# Side-chain recognition at the surface of a bacterial HEAT repeat protein

The surface covered by the binder was mostly helical, with aromatic and aliphatic side chains alongside charged and polar loop residues. It belonged to a bacterial HEAT repeat domain-containing protein, of which the sequence below may be a single domain. All structures and binding effects described here were inferred by computation, not observed.

Target sequence: MRRAVTEGLRIWTSRDYFKQHPEIAVQLLSKLNDDESEYVRKSVGNALKDISKKHEKLVINELEQWDLSKKTINQVYKYAMKYIQKKGGHAL

Starting minibinder, 88 residues: NNPLDNPTEAEREELFERIARTFLEMAAEAAGVSLSVIEEVERRARRMGMNAEELLDEFMSRPENASLGPAEFFRRFVAFVEEVEAAQ

This is the structural model for those sequences.
Amino acid sequence: MRRAVTEGLRIWTSRDYFKQHPEIAVQLLSKLNDDESEYVRKSVGNALKDISKKHEKLVINELEQWDLSKKTINQVYKYAMKYIQKKGGHAL
Amino acid sequence: NNPLDNPTEAEREELFERIARTFLEMAAEAAGVSLSVIEEVERRARRMGMNAEELLDEFMSRPENASLGPAEFFRRFVAFVEEVEAAQ
């Protein structure tokens, strides 16, 4: 069942409903960005990364509001930014 | 054997339930109704031998529901749960 680890969140956020309402998906995921479970936080970050592939500005606008001084939230931020940083992260 | 890559069944179910509950709360708030309506949906699901997230997954997977705003989605989801139970 190893392939199901992060797929629980990605199964939900890949539904047509959330594809048609990416802002709702981002809001939902943001509510879980400080979950006590590292498994949940990794899953949230990876789902935001996937959304950012087609909705980069939406995801960046939400992430800019996050309190990165909190270690748990910073962890999610790092996962969420992986695609955006890889695509444009050659500077700095 | 990374624990983050190999969750237990309980961890997977916890995540699935937490996502579904969080979404239902957002949708109920958009509809302007009490969160107690979600508790009633949960009670109906249990009477059917199911849980609310299973019913939500079924309802959300239907193409006619994909375009609904969250308030209308919630109202129709509640009606769907009532209809499924009545058909038992």
């Amino acid at each position: 069942m190893r392939r199901a680890v992060t797929e629980g969140l990605r199964i939900w956020t890949s539904r047509d409903y959330f594809k048609q309402h990416p802002e709702i998906a981002v809001q939902l995921l943001s509510k879980l960005n400080d979950d006590e479970s590292e498994y949940v936080r990794k899953s949230v970050g990876n789902a935001l990364k996937d959304i950012s592939k087609k909705h980069e500005k939406l995801v960046i606008n939400e992430l800019e509001q996050w309190d990165l001084s909190k270690k748990t939230i910073n962890q999610v931020y790092k996962y969420a930014m992986k695609y955006i940083q890889k695509k444009g992260g050659h500077a700095l | 054997n990374n624990p983050l890559d190999n969750p237990t069944e309980a961890e997977r179910e916890e995540l699935f339930e937490r996502i579904a509950r969080t979404f239902l709360e957002m949708a109920a708030e958009a509809a302007g109704v009490s969160l107690s309506v979600i508790e009633e949906v949960e009670r109906r699901a249990r009477r059917m031998g199911m849980n609310a997230e299973e019913l939500l997954d079924e309802f959300m997977s239907r193409p006619e529901n994909a375009s609904l705003g969250p308030a209308e989605f919630f109202r129709r989801f509640v009606a769907f749960v009532e209809e499924v139970e009545a058909a038992q």

In the starting model, the binder's helix 1 ran across the target from Y39 and D35, past W12, to I24 and L28. Helix 3 met target W12, R15, Y17 and F18, while the following loop and helix 4 lay around target Y17, H21 and I24. Each round modified the running best, initially this design.

## Round 1: F23->I

Predicted affinity fell sharply following F23->I, with the starting design as reference. In helix 1, F23 had rested against target Y17, F18, I24 and L28; with isoleucine, no reliable bound arrangement emerged. A shorter, branched side chain probably could not replace the ring in this hydrophobic patch. F23 was retained.

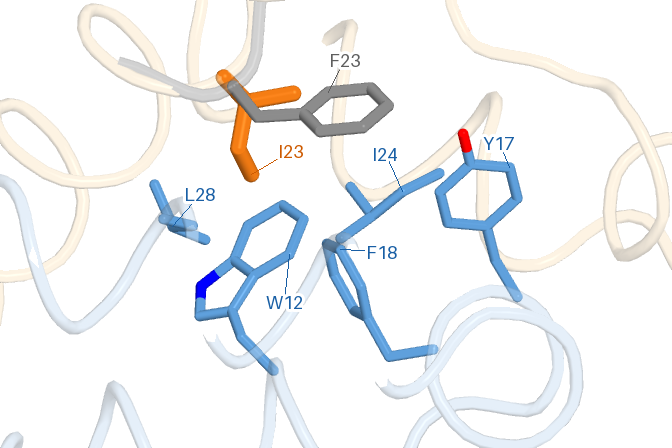
F23->I beside target W12, Y17, F18, I24 and L28, with the old side chain gray, the new one orange and target residues blue. Only one of the repeated predictions is pictured each time, with dashes for its possible hydrogen bonds; the discussion ignores those that don't recur across predictions.

## Round 2: L15->A and D57->W

Computed affinity improved after L15->A and D57->W. In helix 1, alanine kept leucine's contact with target Y39 but gave up L9 and V40. In helix 3, D57 had touched target W12 and formed a salt bridge with R15, whereas tryptophan lay against I11, W12 and R15. Binder S61 gained a hydrogen bond to target R15, and binder R18 lost touch with target L32.

The broad indole may have more than repaid the lost salt bridge, but neither substitution was tested alone. Both entered the running best.

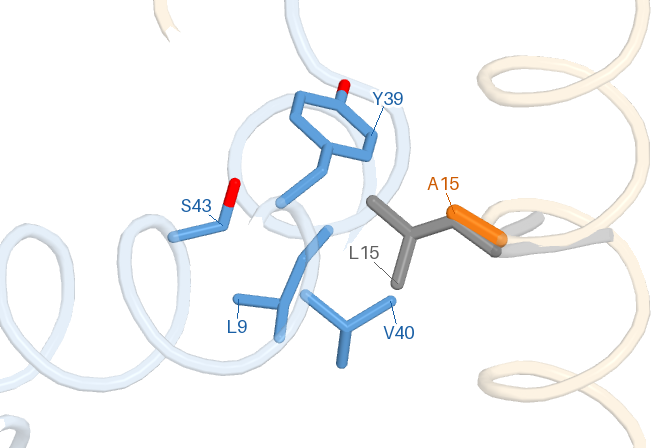
L15->A with target L9, Y39, V40 and S43.

## Round 3: E11->I and M60->I

Following E11->I and M60->I, the binder was predicted to bind far more weakly. In helix 1, I11 settled against target Y39, which glutamate had only grazed. In helix 3, M60 had spanned target W12, R15, Y17 and F18, but I60 reached only I11 and W12.

Contacts shifted elsewhere too: despite some gains, binder F16 lost its backbone hydrogen bond to target W12, and binder F23 lost target Y17. Branching at position 60 may have disturbed the fit, although its effect was not isolated. The pair was dropped.

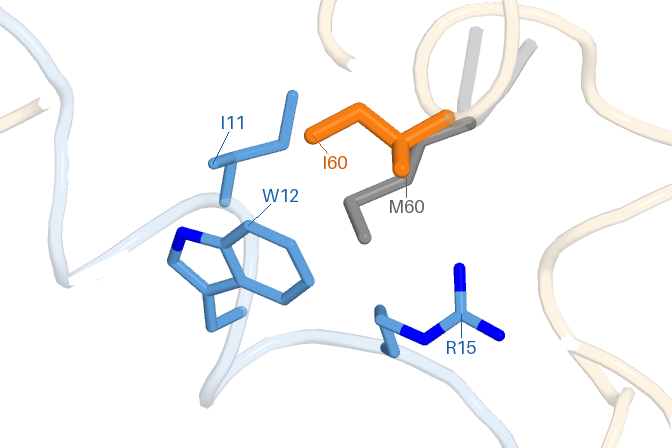
M60->I near target I11, W12 and R15, with the old binder superimposed on the new pose.

## Round 4: E14->Y

E14->Y was predicted to be an improvement. The helix 1 glutamate had made no lasting contact, whereas tyrosine hydrogen-bonded to target D35 and packed against D35, S37 and V40. Binder L4, R18 and I19 also gained contacts with target K42, L32 and L28, respectively. Tyrosine plausibly suited this site by offering a ring for packing and a hydroxyl for the aspartate, while removing a nearby negative charge. It was carried forward.

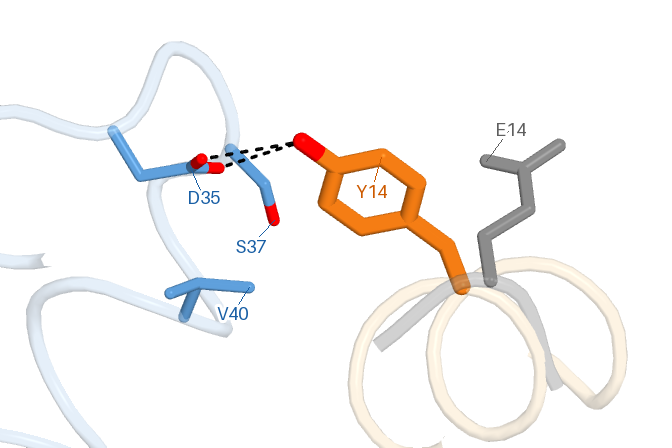
E14->Y with target D35, S37 and V40.

## Round 5: L4->Y and M60->W

Relative to the running best, modelled affinity decreased following L4->Y and M60->W. In the N-terminal loop, L4 had touched target Y39 and K42, but tyrosine found no stable partner. W60 kept methionine's target neighbours, yet binder F16 lost its packing against target I11 and its backbone hydrogen bond to W12. Either the lost loop contacts or the added bulk at position 60 could have been responsible. Neither substitution was kept.

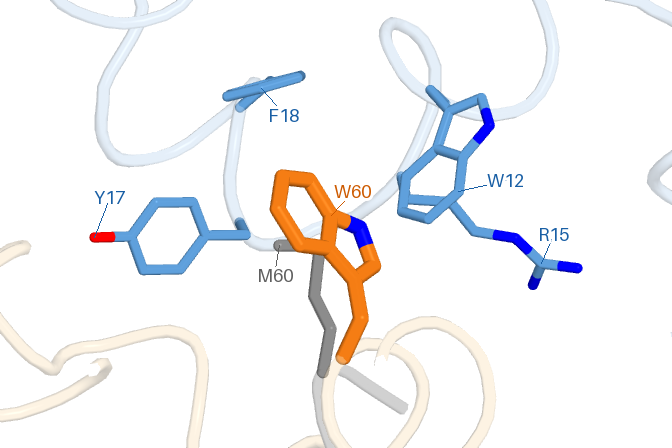
M60->W among target W12, R15, Y17 and F18.

## Round 6: E11->W

Predicted affinity was reduced after E11->W. Tryptophan turned a marginal contact with target Y39 into fuller packing, but binder L4 lost target K42, and binder Y14 no longer packed against target D35. The local gain seemed to come at the expense of neighbouring interactions, and E11 stayed.

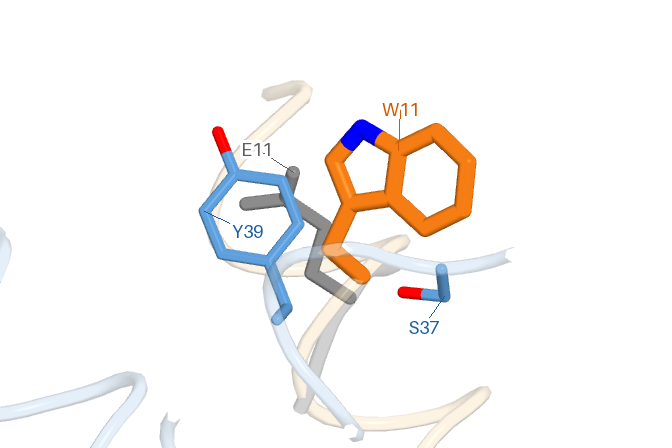
E11->W beside target S37 and Y39.

## Round 7: P3->H

Following P3->H, the binder was expected to bind about as strongly as before. Neither residue engaged the target steadily from this loop position, and a new contact between binder W57 and target R3 brought no evident benefit. The running best was unchanged.

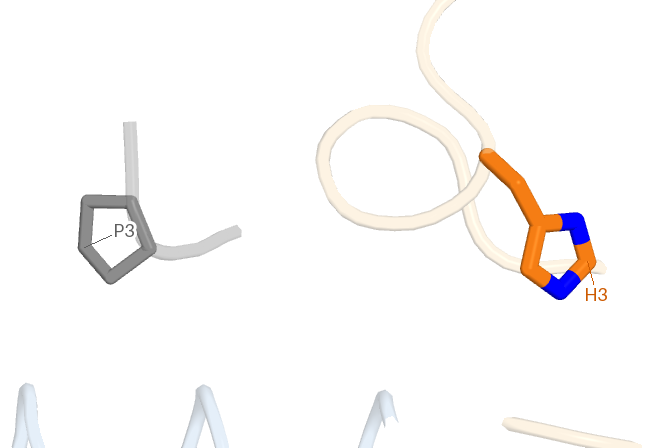
P3->H, with the old binder overlaid on the new pose and no target residue near enough to draw.

## Round 8: N2->Y

N2->Y was likely a wash for predicted binding. The loop asparagine had only brushed target K42, and tyrosine formed no persistent contact, so little appeared to be at stake. The substitution was not adopted.

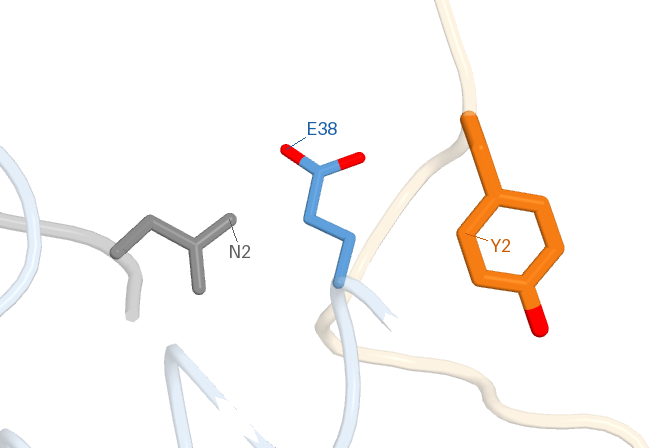
N2->Y and target E38, with the old binder superimposed on the new pose.

## Round 9: I19->A

Computed affinity increased over the running best following I19->A. In helix 1, isoleucine had contacted target L9, W12, L28 and L32; alanine touched only W12. A salt bridge between binder D5 and target K42 also disappeared.

These losses did not explain the gain. One possibility was that the smaller side chain relieved crowding between the helix and the target. A19 joined the running best.

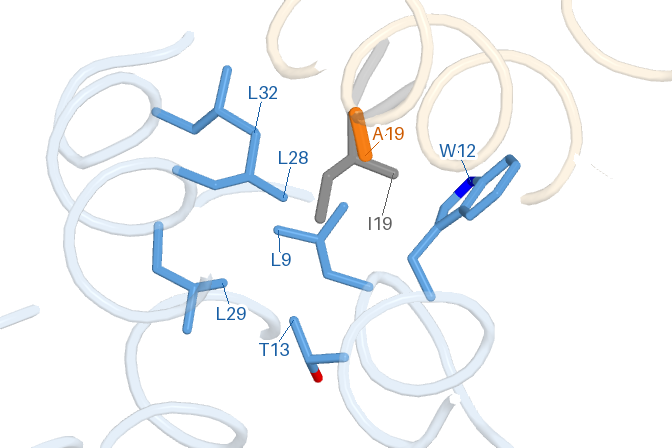
I19->A with target L9, W12, T13, L28, L29 and L32.

## Round 10: N1->D

Modelled affinity was essentially unchanged after N1->D. Neither asparagine nor aspartate held a target contact at the binder's tip, so the added charge apparently had no partner. N1 remained.

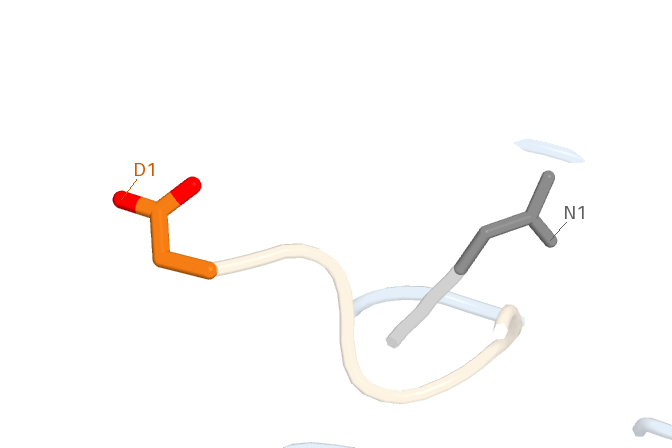
N1->D, with the old binder overlaid on the new pose and no target residue within drawing range.

## Round 11: E53->S and L56->F

Following E53->S and L56->F, both in helix 3, binding was predicted to be weaker. Serine gave up glutamate's glancing contact with target W12, while phenylalanine packed against W12 as leucine had. Binder F16 lost its contact with target I11. This round alone could not apportion the cost, and both substitutions were set aside.

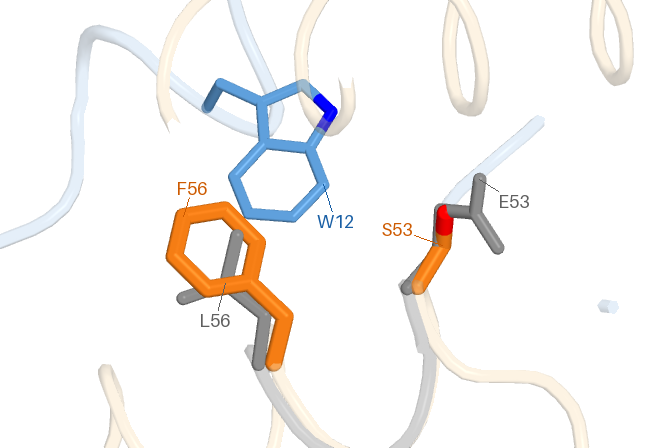
L56->F and E53->S beside target W12.

## Round 12: L56->F

L56->F alone was a predicted setback, so the decline did not require E53->S. Both leucine and phenylalanine lay against target W12, and the contacts offered no explanation. The larger, flat ring may simply have fitted the indole less well. L56 was retained.

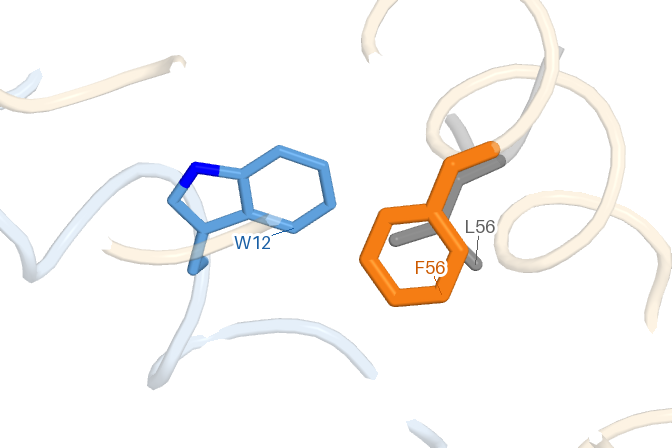
L56->F beside target W12.

## Round 13: Y14->H and M26->E

Against the running best, predicted affinity dropped steeply following Y14->H and M26->E. Histidine only skimmed target D35, S37 and V40 and lacked tyrosine's hydrogen bond. Farther along helix 1, M26 had covered target Q27, L28 and K31, whereas glutamate kept only K31.

Histidine was perhaps too short, and a carboxylate poorly suited to the surface around target L28, but their separate costs were unknown. Neither was kept.

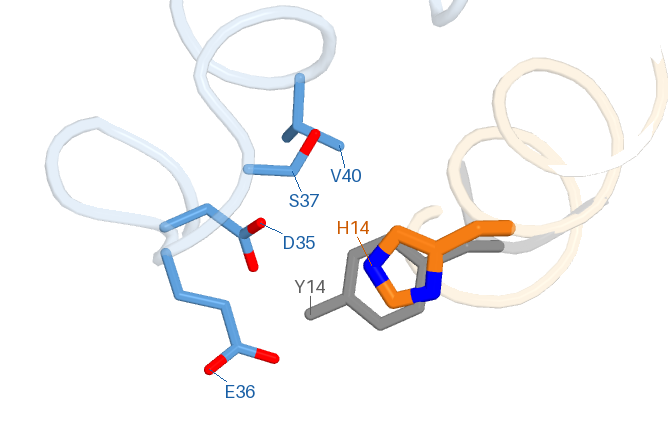
Y14->H with target D35, E36, S37 and V40.

## Round 14: A15->G and F23->R

Computed affinity was greatly reduced after A15->G and F23->R. A15 had touched target Y39, and F23 had packed against target Y17, F18 and I24; the variant could not be placed on the target with confidence. Glycine may have loosened helix 1, and arginine would have brought charge into a hydrophobic patch. The result echoed round 1 without isolating position 23, and the running best stood.

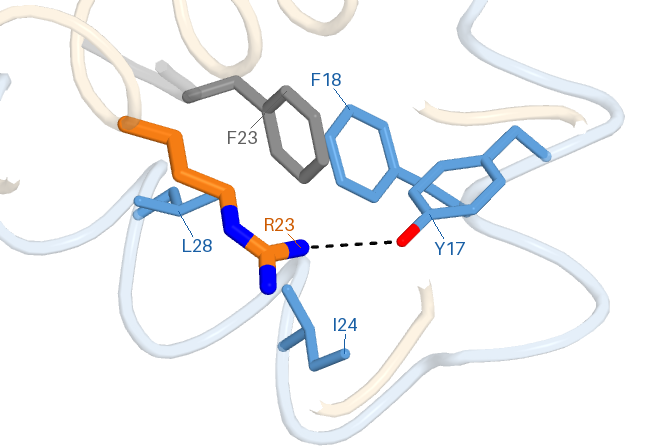
F23->R with target Y17, F18, I24 and L28.

## Round 15: N1->L and A66->R

Following N1->L and A66->R, modelled binding was about as strong as before. Position 1 still had no steady partner. In the loop after helix 3, arginine preserved alanine's backbone hydrogen bond to target H21, packed against D16 and Q20, and formed a salt bridge with D16. The cost of desolvating and ordering a flexible, charged side chain may have offset these additions. The pair was not carried forward.

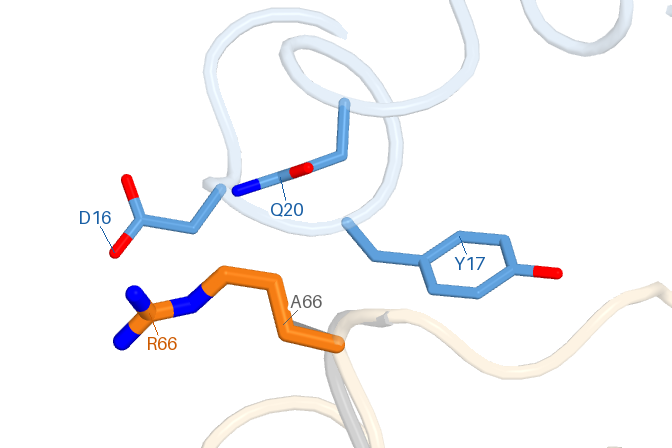
A66->R near target D16, Y17 and Q20.

## Round 16: N1->H

Predicted affinity stayed near that of the running best following N1->H. Like asparagine, aspartate and leucine before it, histidine made no lasting target contact, suggesting that the terminus contributed little to recognition. N1 was left in place.

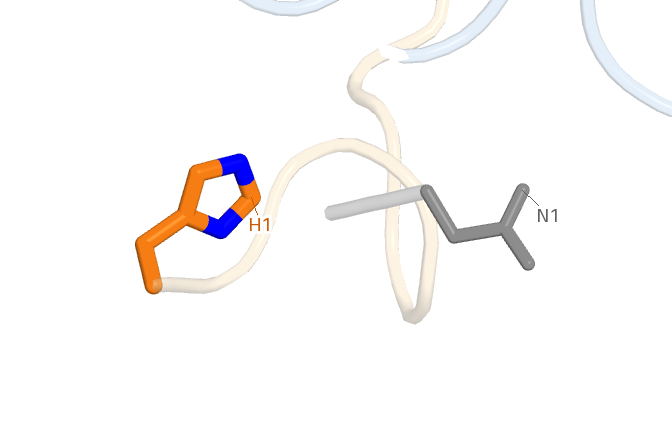
N1->H, with the old binder superimposed on the new pose and no target residue close enough to show.

## Round 17: N65->V

Expected affinity was about the same after N65->V. In the loop after helix 3, both residues merely grazed target Y17. Binder W57 gained a backbone hydrogen bond to target R15 without apparent advantage, and the substitution was not adopted.

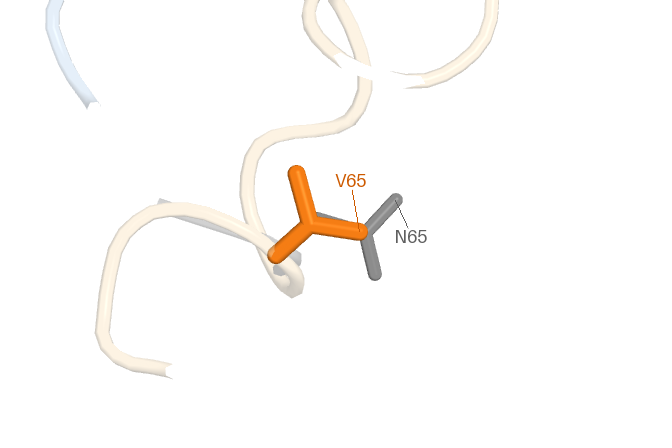
N65->V, with no target residue near enough to draw.

## The final design

The overall best was the design from round 9, carrying E14->Y, L15->A, I19->A and D57->W. It was predicted to bind far better than the start, and its interface was modelled with confidence.

Final sequence: NNPLDNPTEAEREYAFERAARTFLEMAAEAAGVSLSVIEEVERRARRMGMNAEELLWEFMSRPENASLGPAEFFRRFVAFVEEVEAAQ

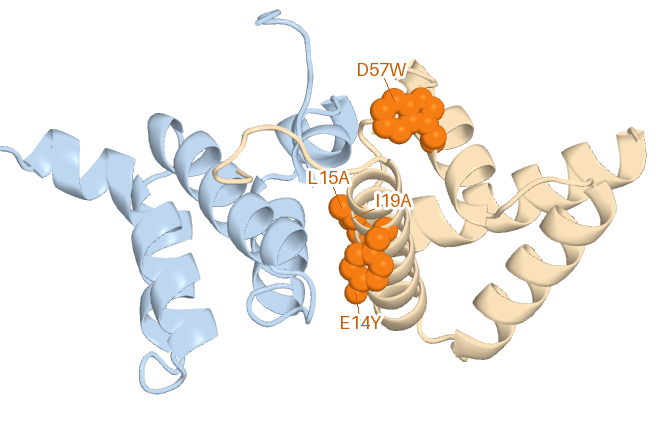
The whole final complex, with the target pale blue, the binder pale orange and side chains that differ from the start as orange spheres.

## What this target wants from a binder

The predictions favored closely fitted hydrophobic packing around target W12, Y17, F18 and I24. On the binder, that meant phenylalanine at 23, leucine rather than phenylalanine at 56, and a small alanine at 19. Toward target D35, they favored tyrosine at binder position 14, beside a salt bridge from binder R18, which was never varied. Alanine at 15, tryptophan at 57 and flexible methionines at 26 and 60 also belonged to the preferred binder surface, though their support came only from paired substitutions.

The clearest choices to avoid were isoleucine at 23, phenylalanine at 56 and tryptophan at 11. Pairs containing arginine at 23, isoleucine or tryptophan at 60, or histidine at 14 with glutamate at 26 also fared poorly. Substitutions at binder positions 1 to 3, 65 and 66 made little difference. Added contacts alone were an unreliable guide, as predicted binding seemed to depend more on whether a side chain fitted without displacing its neighbours.